# Exploring the interface between a minibinder and an S1 motif protein

The starting design is a helical minibinder of 63 residues. It sits against an S1 motif domain-containing protein from Streptomyces sp. NL15-2K, represented here by what may be a single domain. None of these binders has been made or tested, so every structure and binding effect is a prediction.

Target sequence: MTIRDHQELDVTVVAVARVGVMVEAAGGTGFIDQLKHPSWWDENIAPPRVGDQLHVVVLDASREPPRFSALRRDIDIARRLRDAGP

Starting binder: SELREMRRLFRAFLEQRRPGEGFRAFFRRQVRENGELVLSFTEAELDALDEMFNDAAEEIENQ

Co-folded model of the target and the binder:
């Protein structure tokens, strides 16, 4: 199954590294770098842990693994881009 | 915490980087000028951080 840029999905964290987290969804795996999780920008938000469920947006479906963001800013931008049609 | 120290390093990069200086070059300069830092990274981690921090810095400058 192919994901697309600007698509939103729900994912589960399956591994935590120093530079970000690997996540899994129905269509496969992805990566959220640590700057694309709210905990980087807000010390009151806990860093992601294995098993956490996150709502994310696809930033770059062409990367291996695909790159996602859990930031509200990025989700809002994607919604605008999807709504702006031709 | 490590996250806090990484945020400090990113903030220092934003504030103190020279024109055209990417994160890897900045990090090496900090080690050279200030001695061993609190954090150390493997080459793979530096590659990832270089990409991530450079992209984020560019985004911030364009806002």
């Amino acid at each position: 199954m192919t994901i697309r840029d600007h698509q939103e999905l729900d994912v589960t964290v399956v591994a935590v590294a120093r530079v970000g987290v690997m996540v899994e969804a129905a269509g496969g795996t992805g990566f959220i770098d640590q700057l694309k999780h709210p905990s980087w920008w807000d010390e009151n938000i806990a860093p992601p842990r294995v098993g956490d469920q996150l709502h994310v947006v696809v930033l770059d479906a062409s990367r291996e693994p695909p790159r996602f963001s859990a930031l509200r800013r990025d989700i809002d931008i994607a919604r605008r881009l999807r709504d702006a049609g031709p | 915490s490590e996250l806090r120290e990484m945020r400090r390093l990113f903030r220092a990069f934003l504030e103190q980087r020279r024109p055209g200086e990417g994160f890897r070059a900045f990090f090496r300069r900090q080690v050279r000028e200030n001695g061993e830092l609190v954090l150390s990274f493997t080459e793979a981690e530096l590659d990832a951080l270089d990409e991530m921090f450079n992209d984020a810095a560019e985004e911030i400058e364009n806002q």

The binder's helix 1 lays Leu3, Met6, Arg7 and Phe10 against the target's Trp40. From helix 3, Ala48, Leu49 and Met52 cover the target's Val19, while Phe53 meets its Leu35 and Trp40. Binder glutamates pair with the target's Arg18, Lys36, Arg63 and Arg73.

Every substitution is in the binder, and each variant is built on and compared with the working design, the best so far.

## Arg7→Tyr and Phe10→Tyr

In helix 1, Arg7 lies against target Trp40, hydrogen-bonds to the backbone of target Ser39 and Trp40, and forms a salt bridge with target Glu43. Phe10 touches target Leu35, Trp40 and Trp41.

The pair is predicted to destabilize the complex severely, leaving no reliable binding pose. Losing arginine's polar contacts or pushing a hydroxyl into a greasy patch could be responsible.

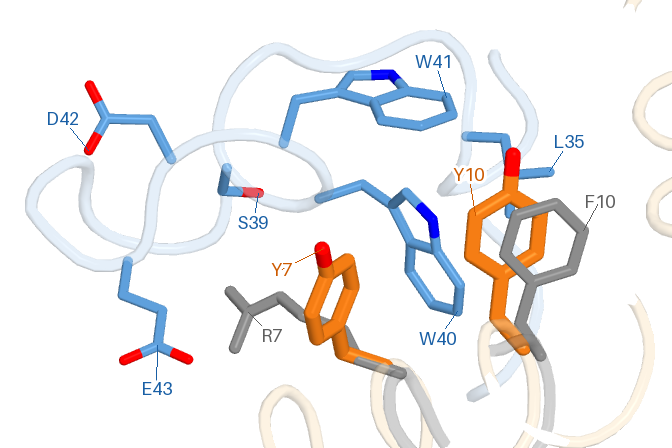
Arg7→Tyr and Phe10→Tyr overlaid on the earlier pose near target Leu35, Trp40, Trp41 and Glu43, with old side chains gray, new ones orange and target residues blue. Throughout, dashed lines are the polar contacts of just the one model drawn; the text follows the consensus of the predictions, so the two can differ.

## Arg7→Met and Phe10→Val

The same residues beside target Trp40 now become aliphatic. The predicted effect is strongly negative, and the binder's placement becomes uncertain. Methionine cannot reproduce arginine's hydrogen bonds, and valine probably fills too little of the ring's space.

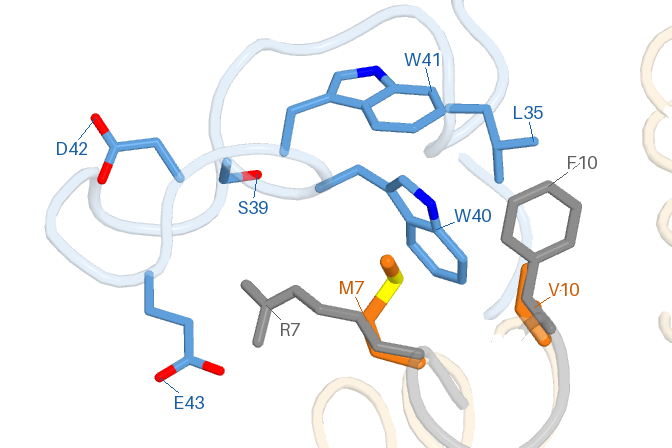
Arg7→Met and Phe10→Val overlaid on the earlier pose near target Leu35, Trp40 and Trp41.

## Glu45→Gln and Ile60→Thr

Both sit in helix 3, where Glu45 forms a salt bridge with target Arg18 and Ile60 grazes target Trp41. The modelled interface deteriorates sharply, with no dependable pose. Neutralizing Glu45 is a plausible cause, though threonine may also weaken the helix.

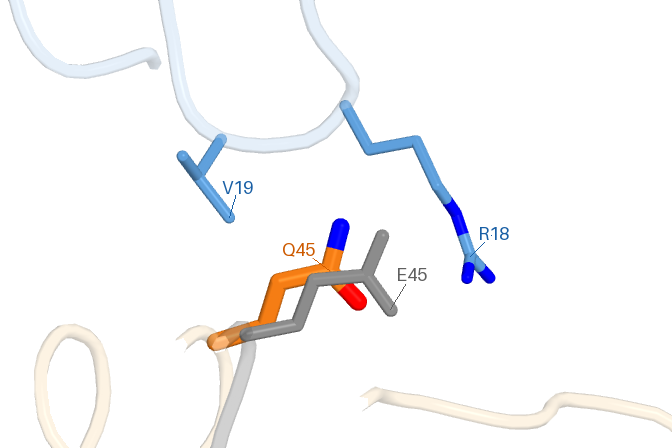
Glu45→Gln overlaid on the earlier pose beside target Arg18 and Val19.

## Ala44→Glu

Ala44, in helix 3, has no lasting contact with the target. The predicted effect is neutral, and the starting sequence remains the working design. Glu44 finds no partner either, and the binder's Glu59 loses its salt bridge to target Lys36 without evident cost.

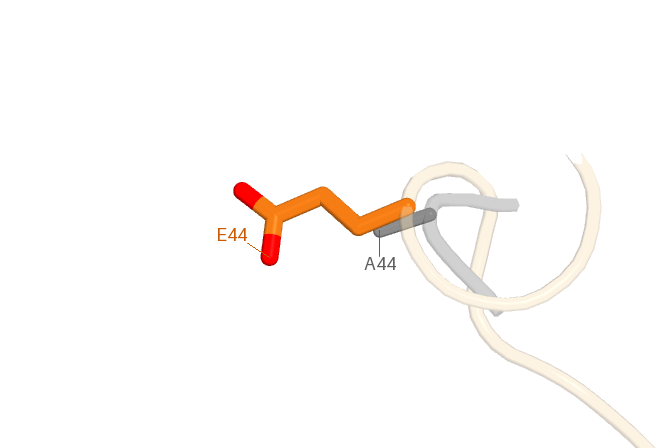
Ala44→Glu, with no target residue near enough to draw.

## Phe41→Gln and Ala48→Pro

Phe41 rests on target Arg18 from a binder loop, and Ala48 touches target Val19. Together the substitutions are predicted to destabilize the complex greatly, and no convincing pose emerges. Proline probably disrupts helix 3, while glutamine removes an aromatic surface from beside the arginine.

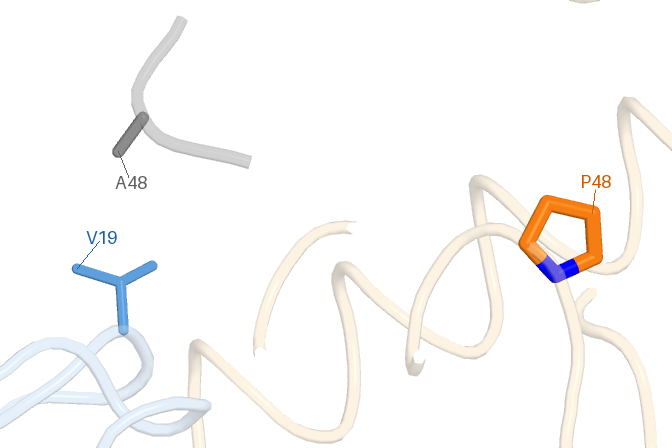
Ala48→Pro overlaid on the earlier pose beside target Val19.

## Leu3→Val and Met6→Trp

Both original side chains lean on target Trp40. The modelled interface deteriorates badly. Trp6 reaches target Arg18, Val19, Gln34 and Trp40, but Val3 leaves Trp40 and only brushes target Gln34. The bulky ring may crowd the site, or valine may be too short.

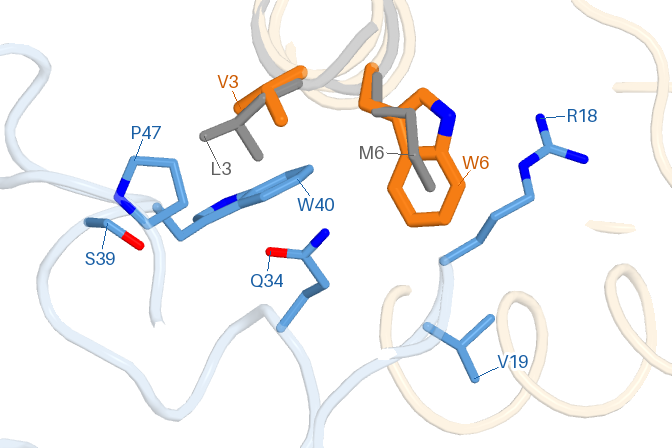
Leu3→Val and Met6→Trp among target Arg18, Val19, Gln34 and Trp40.

## Leu39→Ile and Ala44→Glu

The loop residue Leu39 skims target Arg18, while Ala44 has no steady partner. The modelled interface improves, and this becomes the working design.

Ile39 still only skims the arginine, and Glu44 remains unpaired. Target Gln34 now touches the binder's Leu3 instead of its Met52, and the bridge to target Lys36 disappears. Since Ala44→Glu alone was neutral, isoleucine is the likelier contributor, perhaps by shaping the loop. The contacts offer no clear explanation.

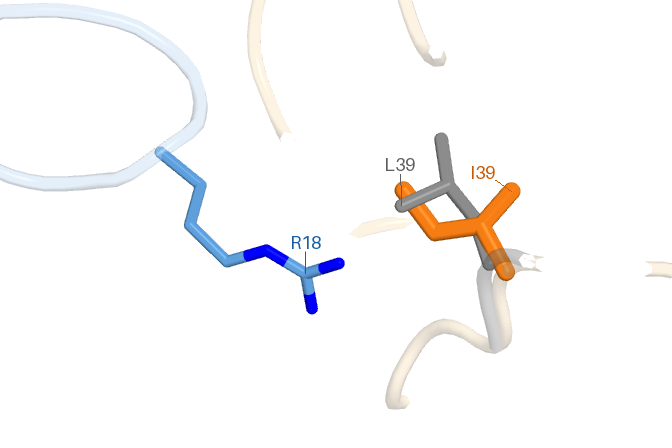
Leu39→Ile beside target Arg18.

## Asp50→Asn and Asp55→Arg

Neither of these helix 3 aspartates touches the target consistently. The modelled interface holds about level, and the variant is not carried forward. Asn50 makes no steady contact, Arg55 brings a like charge near target Arg63, and the binder's Arg7 loses its bridge to target Glu43. Solvent exposure may soften the repulsion.

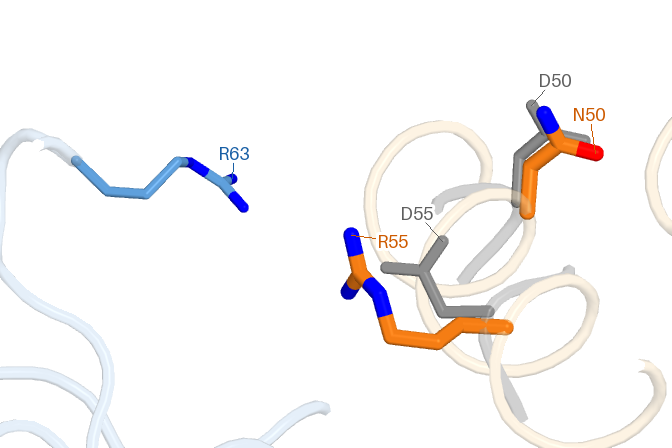
Asp50→Asn and Asp55→Arg, with target Arg63.

## Leu3→Glu and Ile39→Val

Leu3 contacts target Gln34 and Trp40, and Ile39 lies at the edge of target Arg18. The predicted effect is heavily negative, with no trustworthy pose. A charge probably suits the tryptophan surface poorly, though the smaller valine could also loosen the loop.

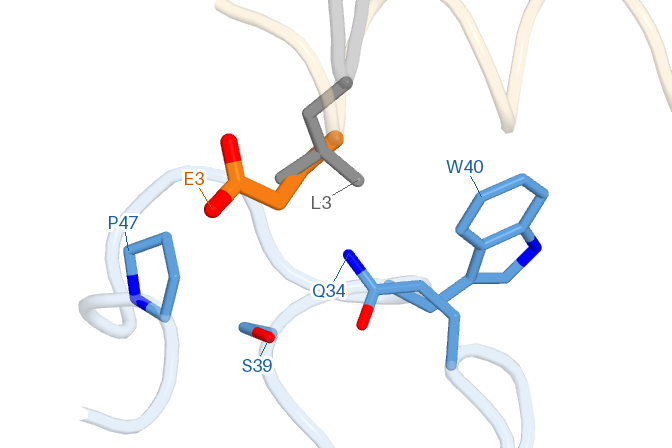
Leu3→Glu overlaid on the earlier pose near target Gln34, Trp40 and Pro47.

## Ile39→Ala and Glu59→Lys

Ile39 has only its light touch on target Arg18, while Glu59 in helix 3 pairs with target Arg73. This variant is predicted to destabilize the complex markedly, and its pose is unresolved. Lysine would repel the arginine, and alanine may leave the loop poorly supported.

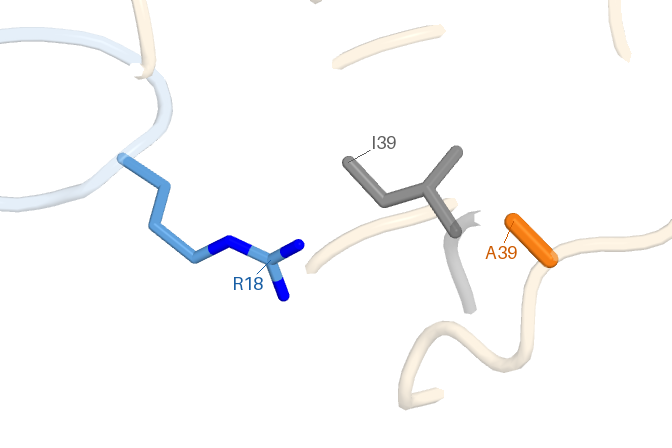
Ile39→Ala overlaid on the earlier pose beside target Arg18.

## Glu2→Asp and Ser40→Leu

Both engage target Arg18, Glu2 through a salt bridge from helix 1 and Ser40 through a backbone hydrogen bond from the loop. The modelled interface deteriorates.

Both interactions survive, but the binder's Glu45 stops nestling against Arg18, and its Arg7 loses the bridge to target Glu43. The shorter acid or the bulkier loop residue may shift the fit.

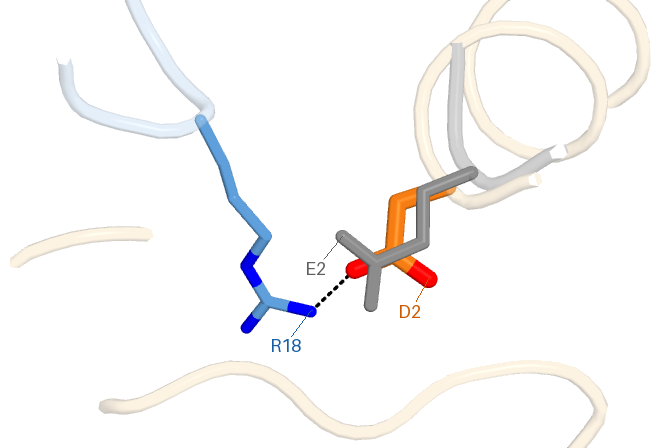
Glu2→Asp beside target Arg18.

## Ile39→Asp

Here an acid replaces the isoleucine that grazes target Arg18. The predicted effect is negative, and large. Asp39 does form a salt bridge with the arginine, but the binder's Phe10 loses target Trp41 and its Glu45 fits less closely against Arg18. Position 39 seems more valuable as hydrophobic support for the loop than as another charge.

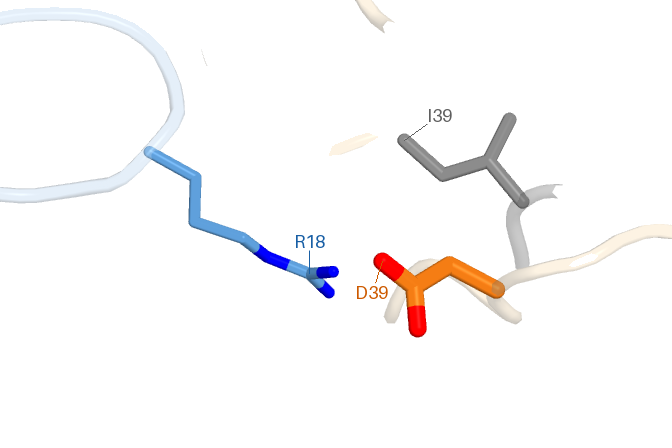
Ile39→Asp beside target Arg18.

## Ala48→Met

Ala48 offers target Val19 just a methyl group. Methionine is predicted to stabilize the complex and joins the working design.

Met48 keeps Val19 and reaches Phe31 on a target strand, probably covering hydrophobic surface that alanine left open. The binder's Leu3 also gains target Pro47. The gain comes even though its Arg7 gives up the bridge to target Glu43.

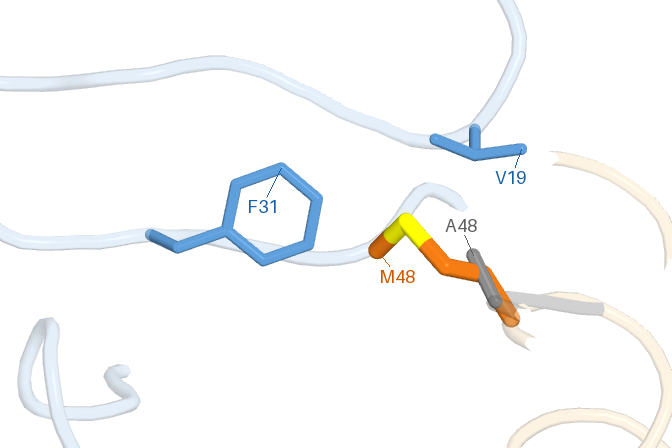
Ala48→Met with target Val19 and Phe31.

## Met6→Ile and Glu45→Gln

Met6 now touches target Arg18 and Trp40, while Glu45 pairs with Arg18 and contacts target Val19. The modelled interface deteriorates steeply, and no clear pose remains. This echoes the earlier Glu45→Gln variant, but branched isoleucine may also fit poorly where flexible methionine lay.

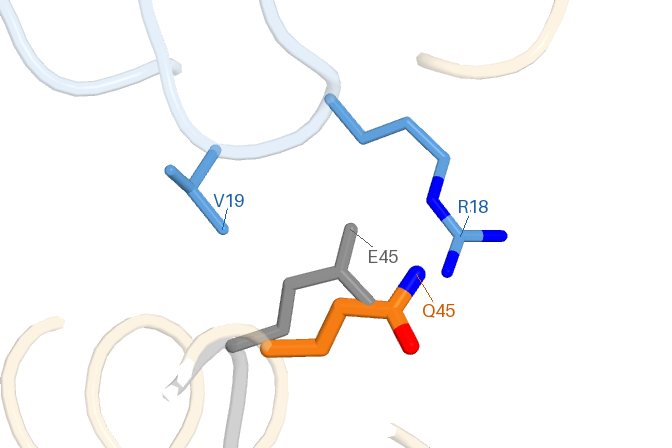
Glu45→Gln overlaid on the earlier pose beside target Arg18 and Val19.

## Arg7→Tyr and Leu49→Tyr

Arg7 still hydrogen-bonds to the backbone of target Ser39 and lies on target Trp40, and Leu49 covers target Val19. A large destabilization of the complex is predicted, without a credible pose. Either ring could be too bulky, and Tyr7 may miss the backbone hydrogen bond.

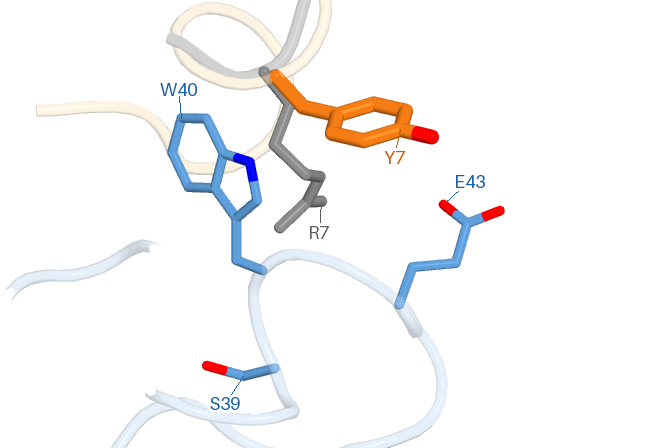
Arg7→Tyr overlaid on the earlier pose near target Ser39, Trp40 and Glu43.

## Met6→Asp

Met6 spans target Arg18 and Trp40. With aspartate there, the modelled interface deteriorates dramatically.

Asp6 forms a salt bridge with Arg18, hydrogen-bonds to target Gln34 and still touches Trp40. However, the binder's Phe10 loses target Leu35 and Trp41, and its Ser40 loses the hydrogen bond to Arg18. The new polar contacts apparently cannot repay the cost of a charge in the hydrophobic core.

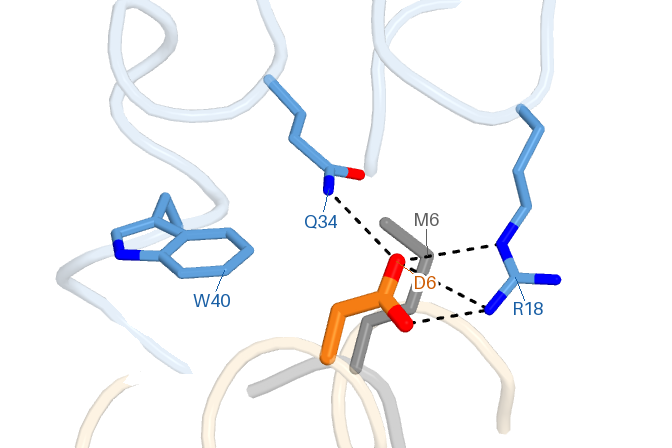
Met6→Asp among target Arg18, Gln34 and Trp40.

## Glu51→Lys

Glu51, in helix 3, forms a salt bridge with target Arg63. Reversing its charge has a strongly negative predicted effect. Lys51 lies against that arginine, so attraction likely turns into repulsion, and the binder's Glu2 and Met6 lose their close fit to target Arg18.

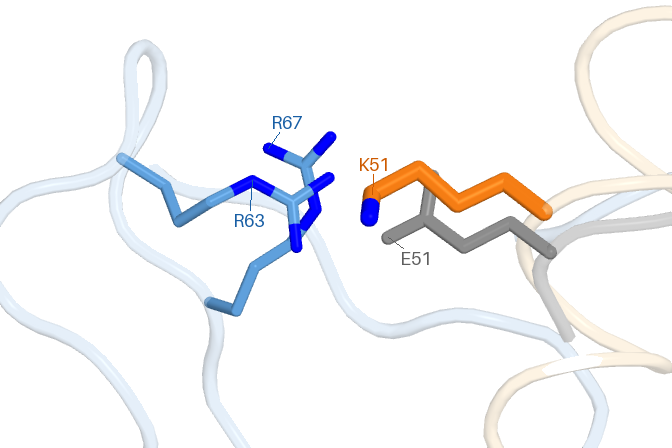
Glu51→Lys near target Arg63 and Arg67.

## Glu45→Lys and Glu59→Gly

These glutamates pair with target Arg18 and Arg73, respectively. The variant is predicted to destabilize the complex profoundly, and its pose cannot be pinned down. Neither replacement can pair with arginine, and glycine may also fray helix 3.

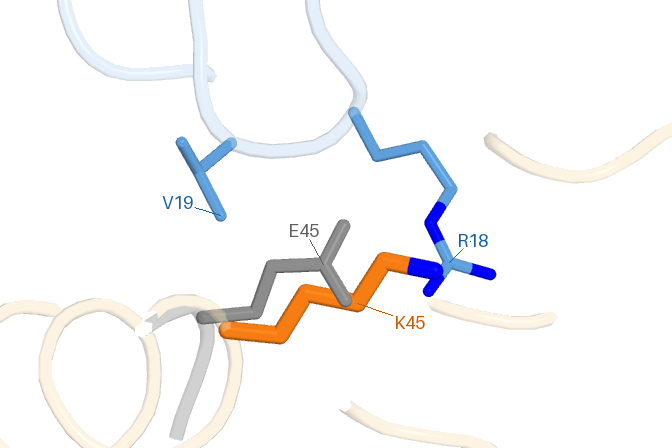
Glu45→Lys overlaid on the earlier pose beside target Arg18 and Val19.

## The final design

The best design carries Leu39→Ile, Ala44→Glu and Ala48→Met. Its modelled interface is confidently placed and improves greatly on the start.

Final binder: SELREMRRLFRAFLEQRRPGEGFRAFFRRQVRENGELVISFTEEELDMLDEMFNDAAEEIENQ

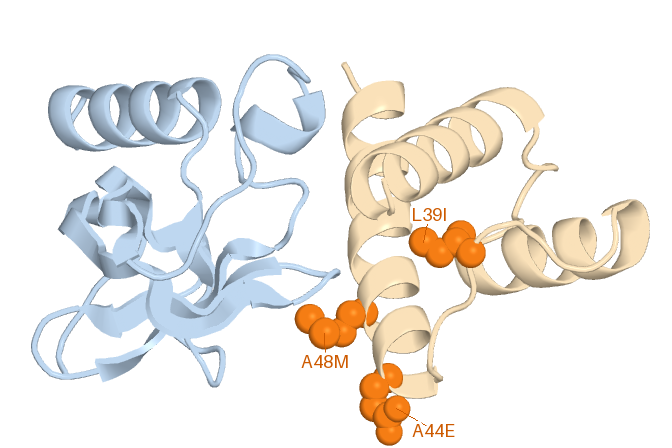
The final complex, with the target pale blue, the binder pale orange and the side chains that differ from the start as orange spheres.

## What this target wants

The predictions favor hydrophobic cover for the target's Leu35, Trp40 and Trp41, supplied by the binder's Leu3, Met6, Phe10 and Phe53, with Arg7 bonding to the adjacent target backbone. Over the target's Val19 they favor the binder's Leu49 and Met52, plus a long, flexible Met48 that reaches the target's Phe31. In the binder's loop, isoleucine is preferred at 39, next to the Ser40 backbone and Phe41 ring that meet the target's Arg18.

Around these patches, the models favor acids facing the target's arginines: Glu2 and Glu45 for Arg18, Glu51 for Arg63, and Glu59 for Arg73. Of these, only Glu51 was changed alone. Binder positions 44, 50 and 55 appear tolerant, and the bridges to the target's Lys36 and Glu43 seem dispensable.

The predictions argue against reversing the binder's paired acids, placing proline in helix 3, or trading the hydrophobic side chains at binder positions 6 and 39 for aspartate, even when that adds a salt bridge.